Editing an antibody Fv against a YlxR domain-containing protein

The target was a YlxR domain-containing protein from Cyanophyceae: MKTNYRRCLSCRRIAPKSEFLRIIRVHPSKTIQLDQGMGRSAYVCPCASCLKTAQHKNRLGRALKVKIPDDIYDQLWERVKNVS

The starting Fv, numbered sequentially along its heavy (H:) and light (L:) chains, with target residues left unprefixed, was: VH: DVQLQESGPSLVKPSQTLSLTCSVTGDSVTRDKWSWIRKFPGNRLEYMGFVDDSGNTLYNPSLKSRISITRDTSKNQYYLDLNSVTTEDTATYYCANTIRGYWGQGTLVTVSA VL: DIVLTQSPATLSVTPGNSVSLSCRASQSIEGQLHWYQQKSHESPRLLIKYDFRLSSGIPSRFSGSGSGTDFTLSINSVETEDFGMYFCQQKYTNIETFGGGTKLEIK

Predicted structure:
Amino acid sequence: MKTNYRRCLSCRRIAPKSEFLRIIRVHPSKTIQLDQGMGRSAYVCPCASCLKTAQHKNRLGRALKVKIPDDIYDQLWERVKNVS
Amino acid sequence: DVQLQESGPSLVKPSQTLSLTCSVTGDSVTRDKWSWIRKFPGNRLEYMGFVDDSGNTLYNPSLKSRISITRDTSKNQYYLDLNSVTTEDTATYYCANTIRGYWGQGTLVTVSA
Amino acid sequence: DIVLTQSPATLSVTPGNSVSLSCRASQSIEGQLHWYQQKSHESPRLLIKYDFRLSSGIPSRFSGSGSGTDFTLSINSVETEDFGMYFCQQKYTNIETFGGGTKLEIK
Repeated sequence: MKTNYRRCLSCRRIAPKSEFLRIIRVHPSKTIQLDQGMGRSAYVCPCASCLKTAQHKNRLGRALKVKIPDDIYDQLWERVKNVS
Repeated sequence: DVQLQESGPSLVKPSQTLSLTCSVTGDSVTRDKWSWIRKFPGNRLEYMGFVDDSGNTLYNPSLKSRISITRDTSKNQYYLDLNSVTTEDTATYYCANTIRGYWGQGTLVTVSA
Repeated sequence: DIVLTQSPATLSVTPGNSVSLSCRASQSIEGQLHWYQQKSHESPRLLIKYDFRLSSGIPSRFSGSGSGTDFTLSINSVETEDFGMYFCQQKYTNIETFGGGTKLEIK
């Protein structure tokens, strides 16, 4: 995989990492945040279908090996609103 | 435990400015989007606008340039100003964070001569 | 503007029976439909987030379903405290819109 490319957790699409939502379990605190931070990361396409898949099957929690706060899902859903 | 509470006058005369305050406890007005929503007689709800975490605002075009939403982060409050009111602005006004599902109790504002 | 059309306007039900309330959007809103309950003289209570997610503290007899333009709120075994107004809300656009509501009343 190219240096700046990542794979969507839900649909497995490979694209430049800037095209994804990034969710980080921050090292060492293990708190969950979006966009920036050092730690274990997961990437999801910014679309409703991929976000539903990441949430319904707990793929995000399993990928990060931590319980994902409901607040994080609220923030993610705000990111997939119609931007136009 | 988050609470939102509206305060301001219950009666405003036509052509005046309607000014309301939302006091927030248990969360910060610098996080997310903080909104004003009103409910007209007959149960129609109208989203008036918000102030976001960066202090940017967005207003319902139906209110044109009559609306202003501002905040005071030191008091953890945000405000509604609605200029040039008419009797058609009579409604119950709510402050709300619809991302989290937080709503104030609502305050009835009557616009009457 | 995205128009949300709720039906029926009034729904009469005997406690213990189940009901479904409809919300139809004028265009696809891709997972951005919330459901609220509002009783007289109370603030709205968020029941369902993002089409199907049960909000914290809401009994499991409430459920949301549907997608795209057609959405349903289901209440299994209606209880007496469930009577009141129900409305849907879209968050697809930054200026949100609301449905006209369905009044749930005792039969």

All structures and effects described here were computed, not measured.

Mutant 1. The edit was L:Y92Q, in CDR-L3, where tyrosine packed against N82 and shared a backbone hydrogen bond with it. In silico, affinity was on par with the starting design, which was kept. Glutamine only grazed K81, so the N82 contacts appeared dispensable.

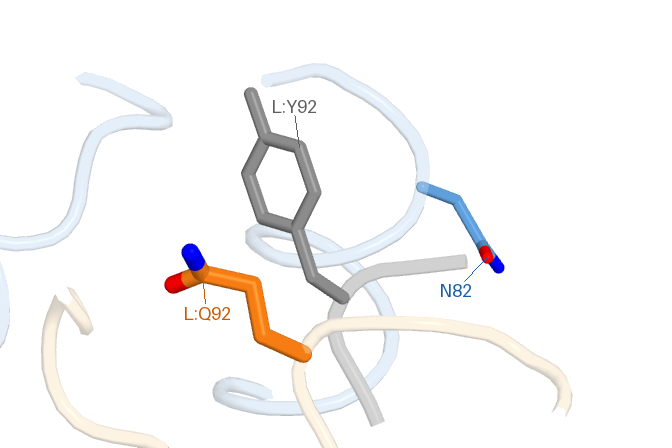
L:Y92Q near N82, with the old side chain gray, the new one orange and target residues blue. Throughout, dashed lines are the polar contacts of just the one model drawn; the description keeps to bonds found in a majority of the models.

Mutant 2. L:G31L replaced a CDR-L1 glycine that brushed K52 and W77. In this binder, the edit boosted predicted binding and was carried forward. Leucine packed against A48, K52 and W77, probably filling a nonpolar space that glycine left empty.

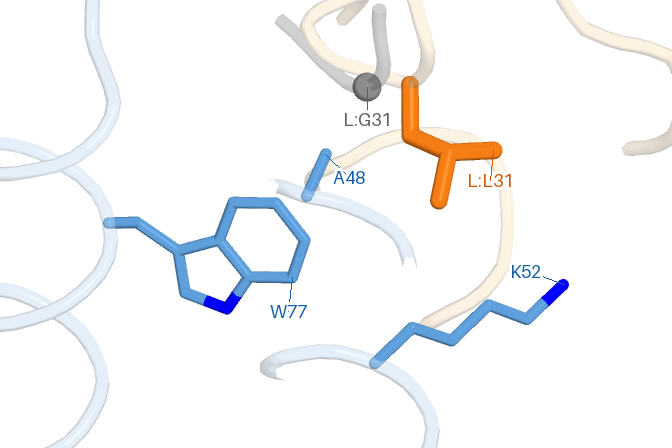
L:G31L with A48, K52 and W77.

Mutant 3. H:R31L, H:I99Y, L:Y50M and L:F52S came together. H:R31 had paired with D71, H:I99 lay against D74 and E78, L:Y50 against W77, and L:F52 against K52, Q55, H56 and W77. The computed effect on binding was strongly unfavorable. No reliable pose emerged; removing a salt bridge and two aromatic rings at once may have been too much.

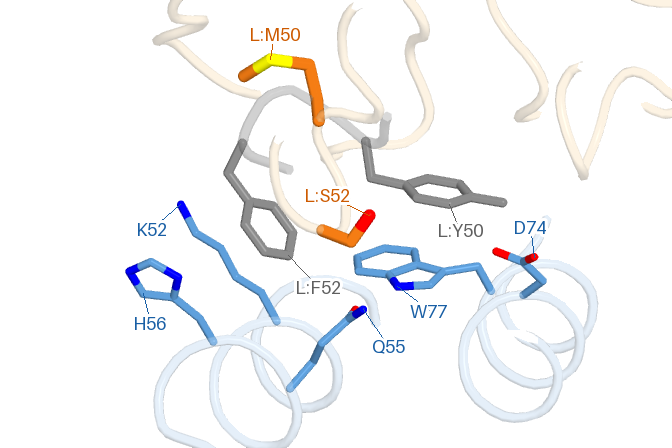
L:F52S and L:Y50M, laid onto the earlier pose, with K52, Q55, H56, D74 and W77.

Mutant 4. Next were H:D52N, L:K91A and L:T93V. H:D52 had no steady contact, both light-chain residues hydrogen-bonded to K81 through their backbones, and L:K91 also paired with E78. Placed in the best design so far, these edits left predicted binding where it was and were dropped. Both backbone bonds survived, and valine's new packing against N82 and S84 may have offset the lost salt bridge.

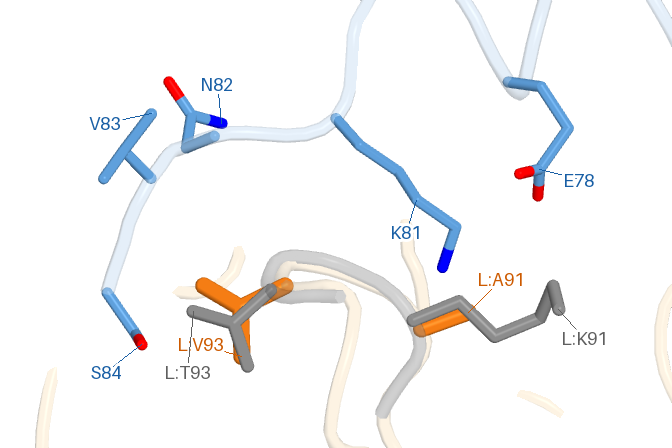
L:T93V and L:K91A with E78, K81, N82, V83 and S84.

Mutant 5. L:F52D replaced the CDR-L2 ring lying against K52, Q55, H56 and W77. In silico, affinity improved, making this the best design so far. Aspartate formed a salt bridge with K52, while L:K49 gained one with D70 and L:R53 hydrogen-bonded to Q55. These polar contacts apparently outweighed the lost packing.

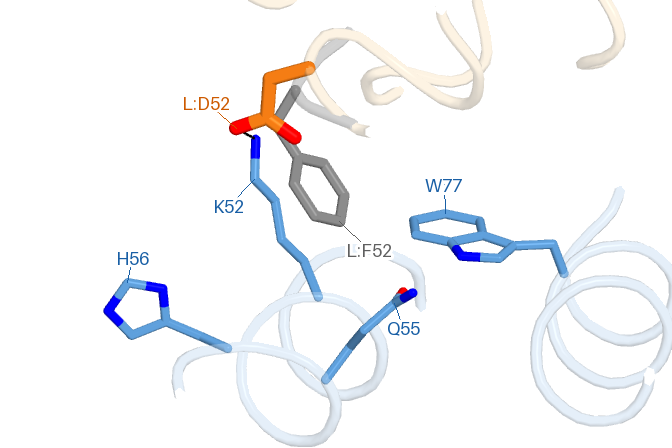
L:F52D with K52, Q55, H56 and W77.

Mutant 6. L:Q32Y changed a CDR-L1 glutamine that packed on W77 and hydrogen-bonded to the V80 backbone. Here the edit reduced predicted binding. Tyrosine lay against W77 and K81 and bonded to the K81 backbone, but hydrogen bonds from L:R53 to Q55 and L:Y92 to N82 disappeared. The larger ring may have unsettled those contacts.

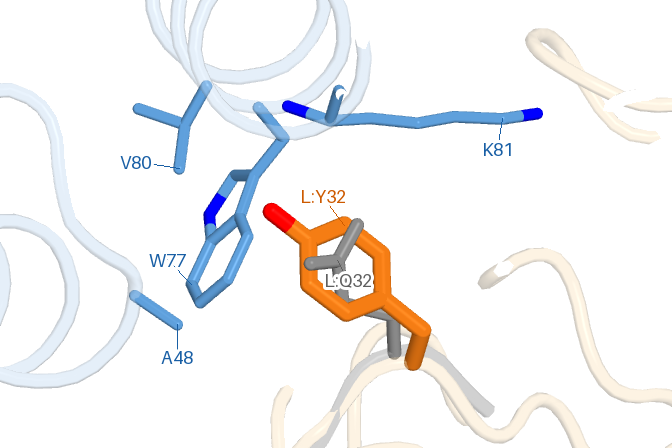
L:Q32Y with A48, W77, V80 and K81.

Mutant 7. This combined H:R31K, H:K33N, H:R100E and L:Y50R. Both arginines had paired with D71, H:K33 with E78, and L:Y50 packed on W77. The modelled effect on binding was sharply unfavorable, and the complex had no dependable pose. Removing positive charge and adding glutamate opposite an acidic surface plausibly contributed, though no edit was isolated.

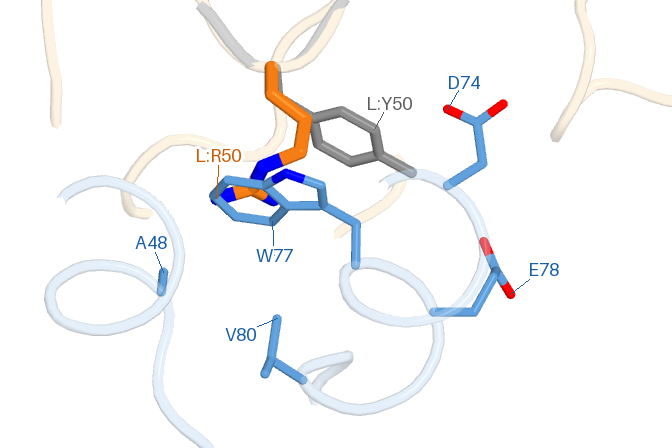
L:Y50R, laid onto the earlier pose, with A48, D74, W77, E78 and V80.

Mutant 8. L:E30L replaced a glutamate that only skimmed A48 and W77. In the best design so far, it shifted predicted binding far downward. Leucine hardly reached A48, L:T93 lost its backbone bond to K81, and H:K33 sat near K81's like charge. These modest changes did not explain so large a fall.

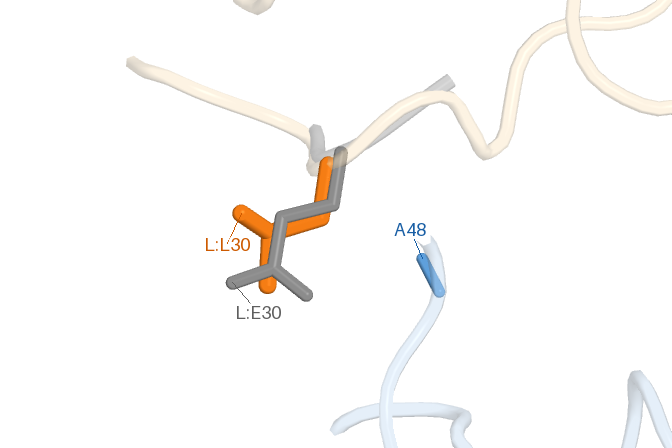
L:E30L with A48.

Mutant 9. L:K91S removed the lysine that paired with E78 and lay near K81, to which its backbone was hydrogen-bonded. In silico, affinity declined steeply. Serine kept that bond, but the salt bridge went, as did L:T93's bond to K81. The combined loss may have mattered, since mutant 4 had tolerated losing the bridge while keeping both bonds.

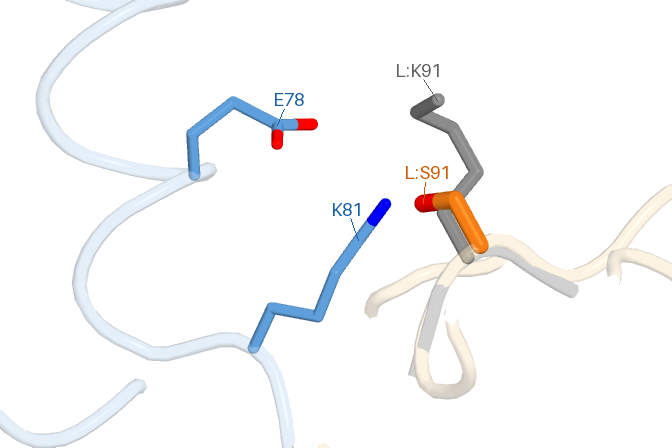
L:K91S with E78 and K81.

Mutant 10. L:Q32Y returned alongside L:D51G, L:D52F and L:R53K. L:Q32 had touched W77 and V80, both aspartates paired with K52, and L:R53 engaged Q55, D70 and D74. Together, the edits boosted predicted binding, and all were carried forward. Tyrosine packed on W77 and K81 and hydrogen-bonded to both backbones. Phenylalanine regained its earlier contacts, lysine lay against Q55, glycine had no steady partner, and L:L31 recovered A48 and W77. Packing around W77 seemingly replaced salt bridges, and the tyrosine's value evidently depended on its neighbors.

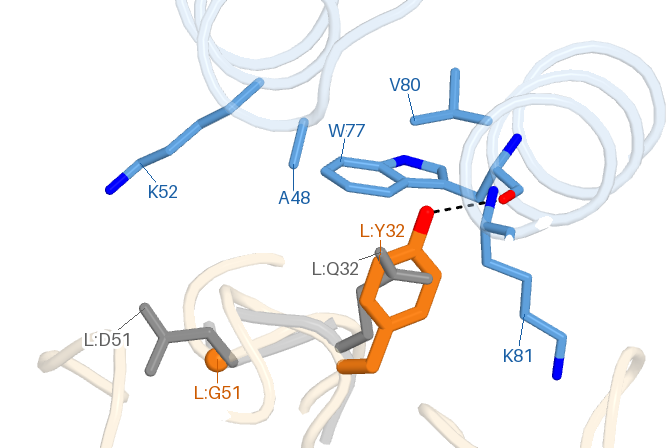
L:Q32Y and L:D51G with A48, K52, W77, V80 and K81.

Mutant 11. The edits were L:E30K, L:L31E and L:Y92F. L:L31 packed against A48, K52 and W77, while L:E30 grazed A48 and L:Y92 grazed K81. The computed effect on binding was unfavorable. Lysine hydrogen-bonded to S84 and phenylalanine stayed peripheral. Glutamate kept leucine's partners, but its charge may have suited that largely nonpolar patch poorly.

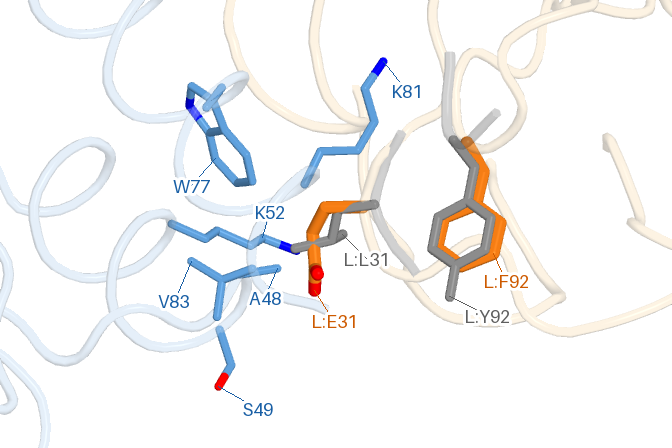
L:L31E and L:Y92F with A48, S49, K52, W77, K81 and V83.

Mutant 12. L:Y92D replaced the tyrosine at the fringe of K81. Introduced into the best design so far, it left expected binding unchanged and was not kept. Aspartate formed no salt bridge with K81, again suggesting that this side chain mattered little.

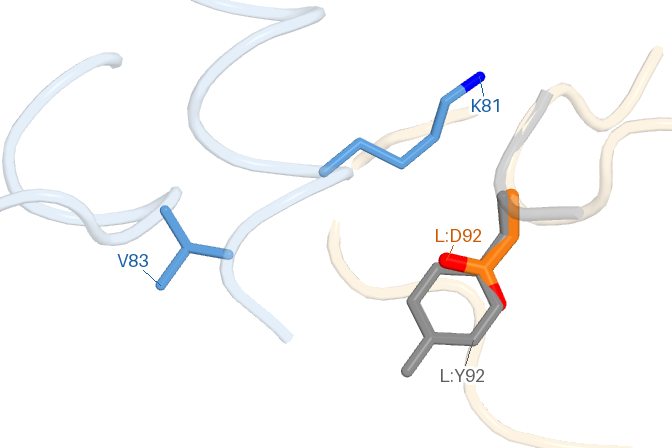
L:Y92D with K81 and V83.

Mutant 13. L:Y50R, L:F52Y and L:Y92S altered the ring on W77, the ring spanning K52, Q55, H56 and W77, and the ring grazing K81, respectively. In silico, affinity fell far below the best design so far. Arginine still touched W77 and paired with D74, and serine stayed peripheral, but L:Y52 retained only K52 and L:L31 lost A48. The new salt bridge apparently could not compensate for thinner packing.

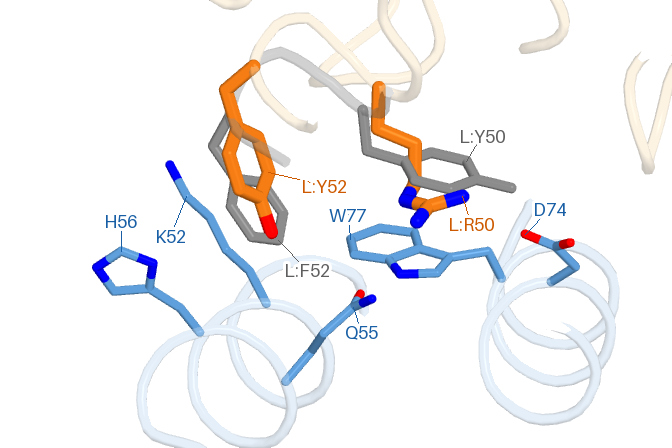
L:F52Y and L:Y50R with K52, Q55, H56, D74 and W77.

Mutant 14. H:I99V, L:Y50P and L:Y92F changed residues that touched E78, W77 and, faintly, K81, respectively. In this binder, they reduced predicted binding. Valine reached D74 and E78, proline still met W77, and H:K33 and L:K91 regained salt bridges with E78. However, H:R100 lost D71, L:Y32 its bond to W77, and L:F52 its packing on K52, perhaps because proline reshaped CDR-L2.

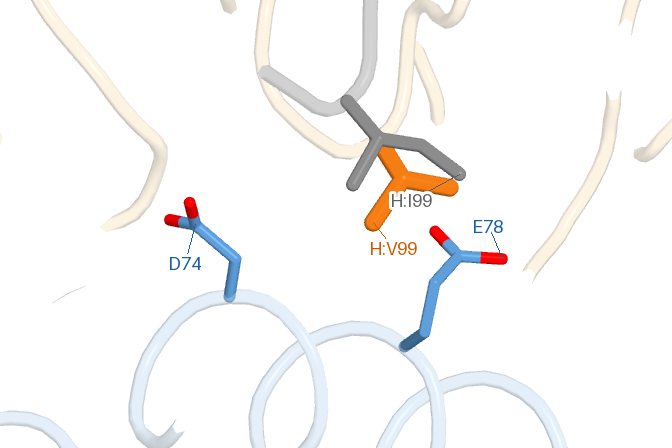
H:I99V with D74 and E78.

Mutant 15. L:S55M, L:Y92G and L:T93R came next. The serine had no steady contact, and the other two only brushed K81. The modelled effect on binding was favorable, and all three were carried forward. None of the new residues engaged the target firmly, but L:Y50 gained a hydrogen bond to D74. The benefit was probably indirect and could not be assigned to one edit.

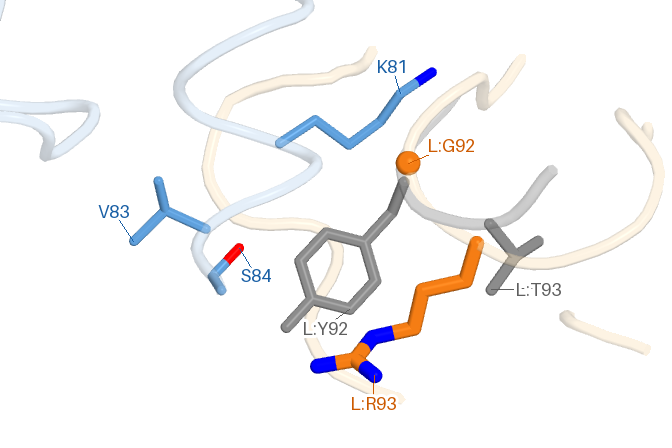
L:Y92G and L:T93R with K81, V83 and S84.

Mutant 16. L:K91S was tried again, where lysine now made only its backbone bond to K81. In the best design so far, it left predicted binding about level, and lysine stayed. Serine preserved that bond and, unlike in mutant 9, there was no E78 salt bridge to lose, which may explain the difference.

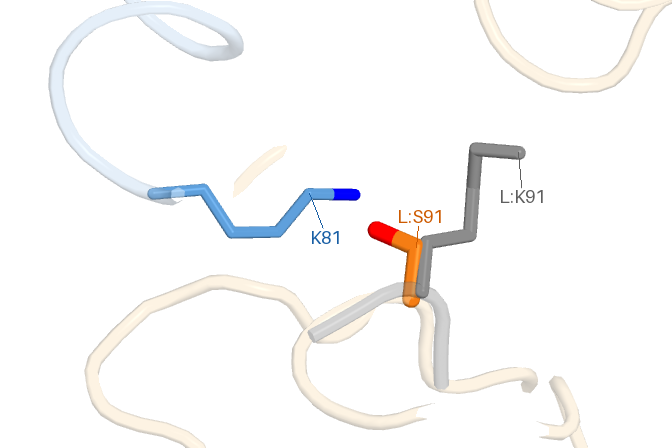
L:K91S with K81.

Mutant 17. The edits were L:Y32H, L:F52Y and L:G92Q. L:Y32 packed on and hydrogen-bonded to W77 and K81, L:F52 spanned K52, Q55, H56 and W77, and L:G92 skimmed K81. In silico, affinity declined. Histidine packed against W77, V80 and K81 without the hydrogen bonds, and tyrosine held only K52 and H56. New contacts, including glutamine's with N82, apparently did not repay those losses.

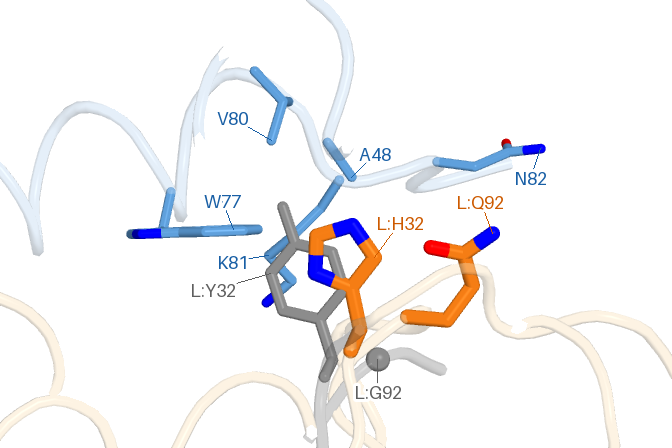
L:Y32H and L:G92Q with A48, W77, V80, K81 and N82.

The best design overall was mutant 15, predicted to bind far better than the start, with a confidently modelled interface. It carried L:G31L, L:Q32Y, L:D51G, L:R53K, L:S55M, L:Y92G and L:T93R: VH: DVQLQESGPSLVKPSQTLSLTCSVTGDSVTRDKWSWIRKFPGNRLEYMGFVDDSGNTLYNPSLKSRISITRDTSKNQYYLDLNSVTTEDTATYYCANTIRGYWGQGTLVTVSA VL: DIVLTQSPATLSVTPGNSVSLSCRASQSIELYLHWYQQKSHESPRLLIKYGFKLMSGIPSRFSGSGSGTDFTLSINSVETEDFGMYFCQQKGRNIETFGGGTKLEIK

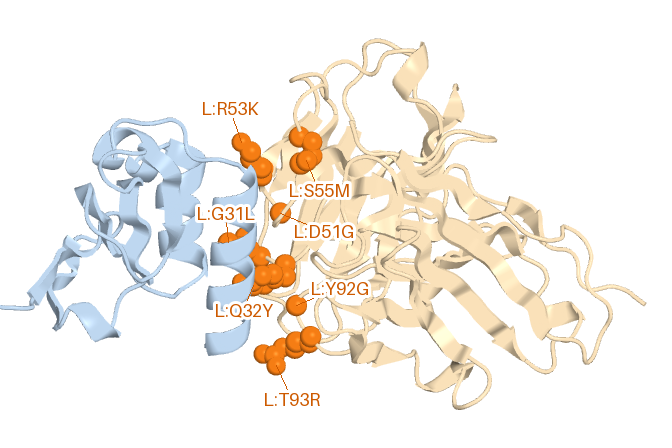
The final complex, with the target pale blue, the binder pale orange and side chains differing from the start as orange spheres.

The predictions favored a binder that surrounded the target's helical W77 with nonpolar and aromatic side chains. Leucine at L:31 also covered A48 and K52, tyrosine at L:32 bonded to the W77 and K81 backbones, tyrosine at L:50 reached D74, and phenylalanine at L:52 extended across K52, Q55 and H56. Context mattered: L:Y32 appeared in an improved design only with CDR-L2 changes, and aspartate at L:52 was preferred earlier. Along the acidic flank, the models favored positive residues, H:R100 opposite D71 and L:K49 opposite D74, with H:I99 packed alongside. L:91 finally contributed through its backbone, and L:92 was permissive.

The predictions argued against leucine at L:30 and against removing L:K91 alone while it paired with E78. With less certainty, because the edits came in groups, they disfavored replacing L:Y50, placing glutamate at L:31, histidine at L:32 or tyrosine at L:52, and stripping positive charge from the heavy-chain loops.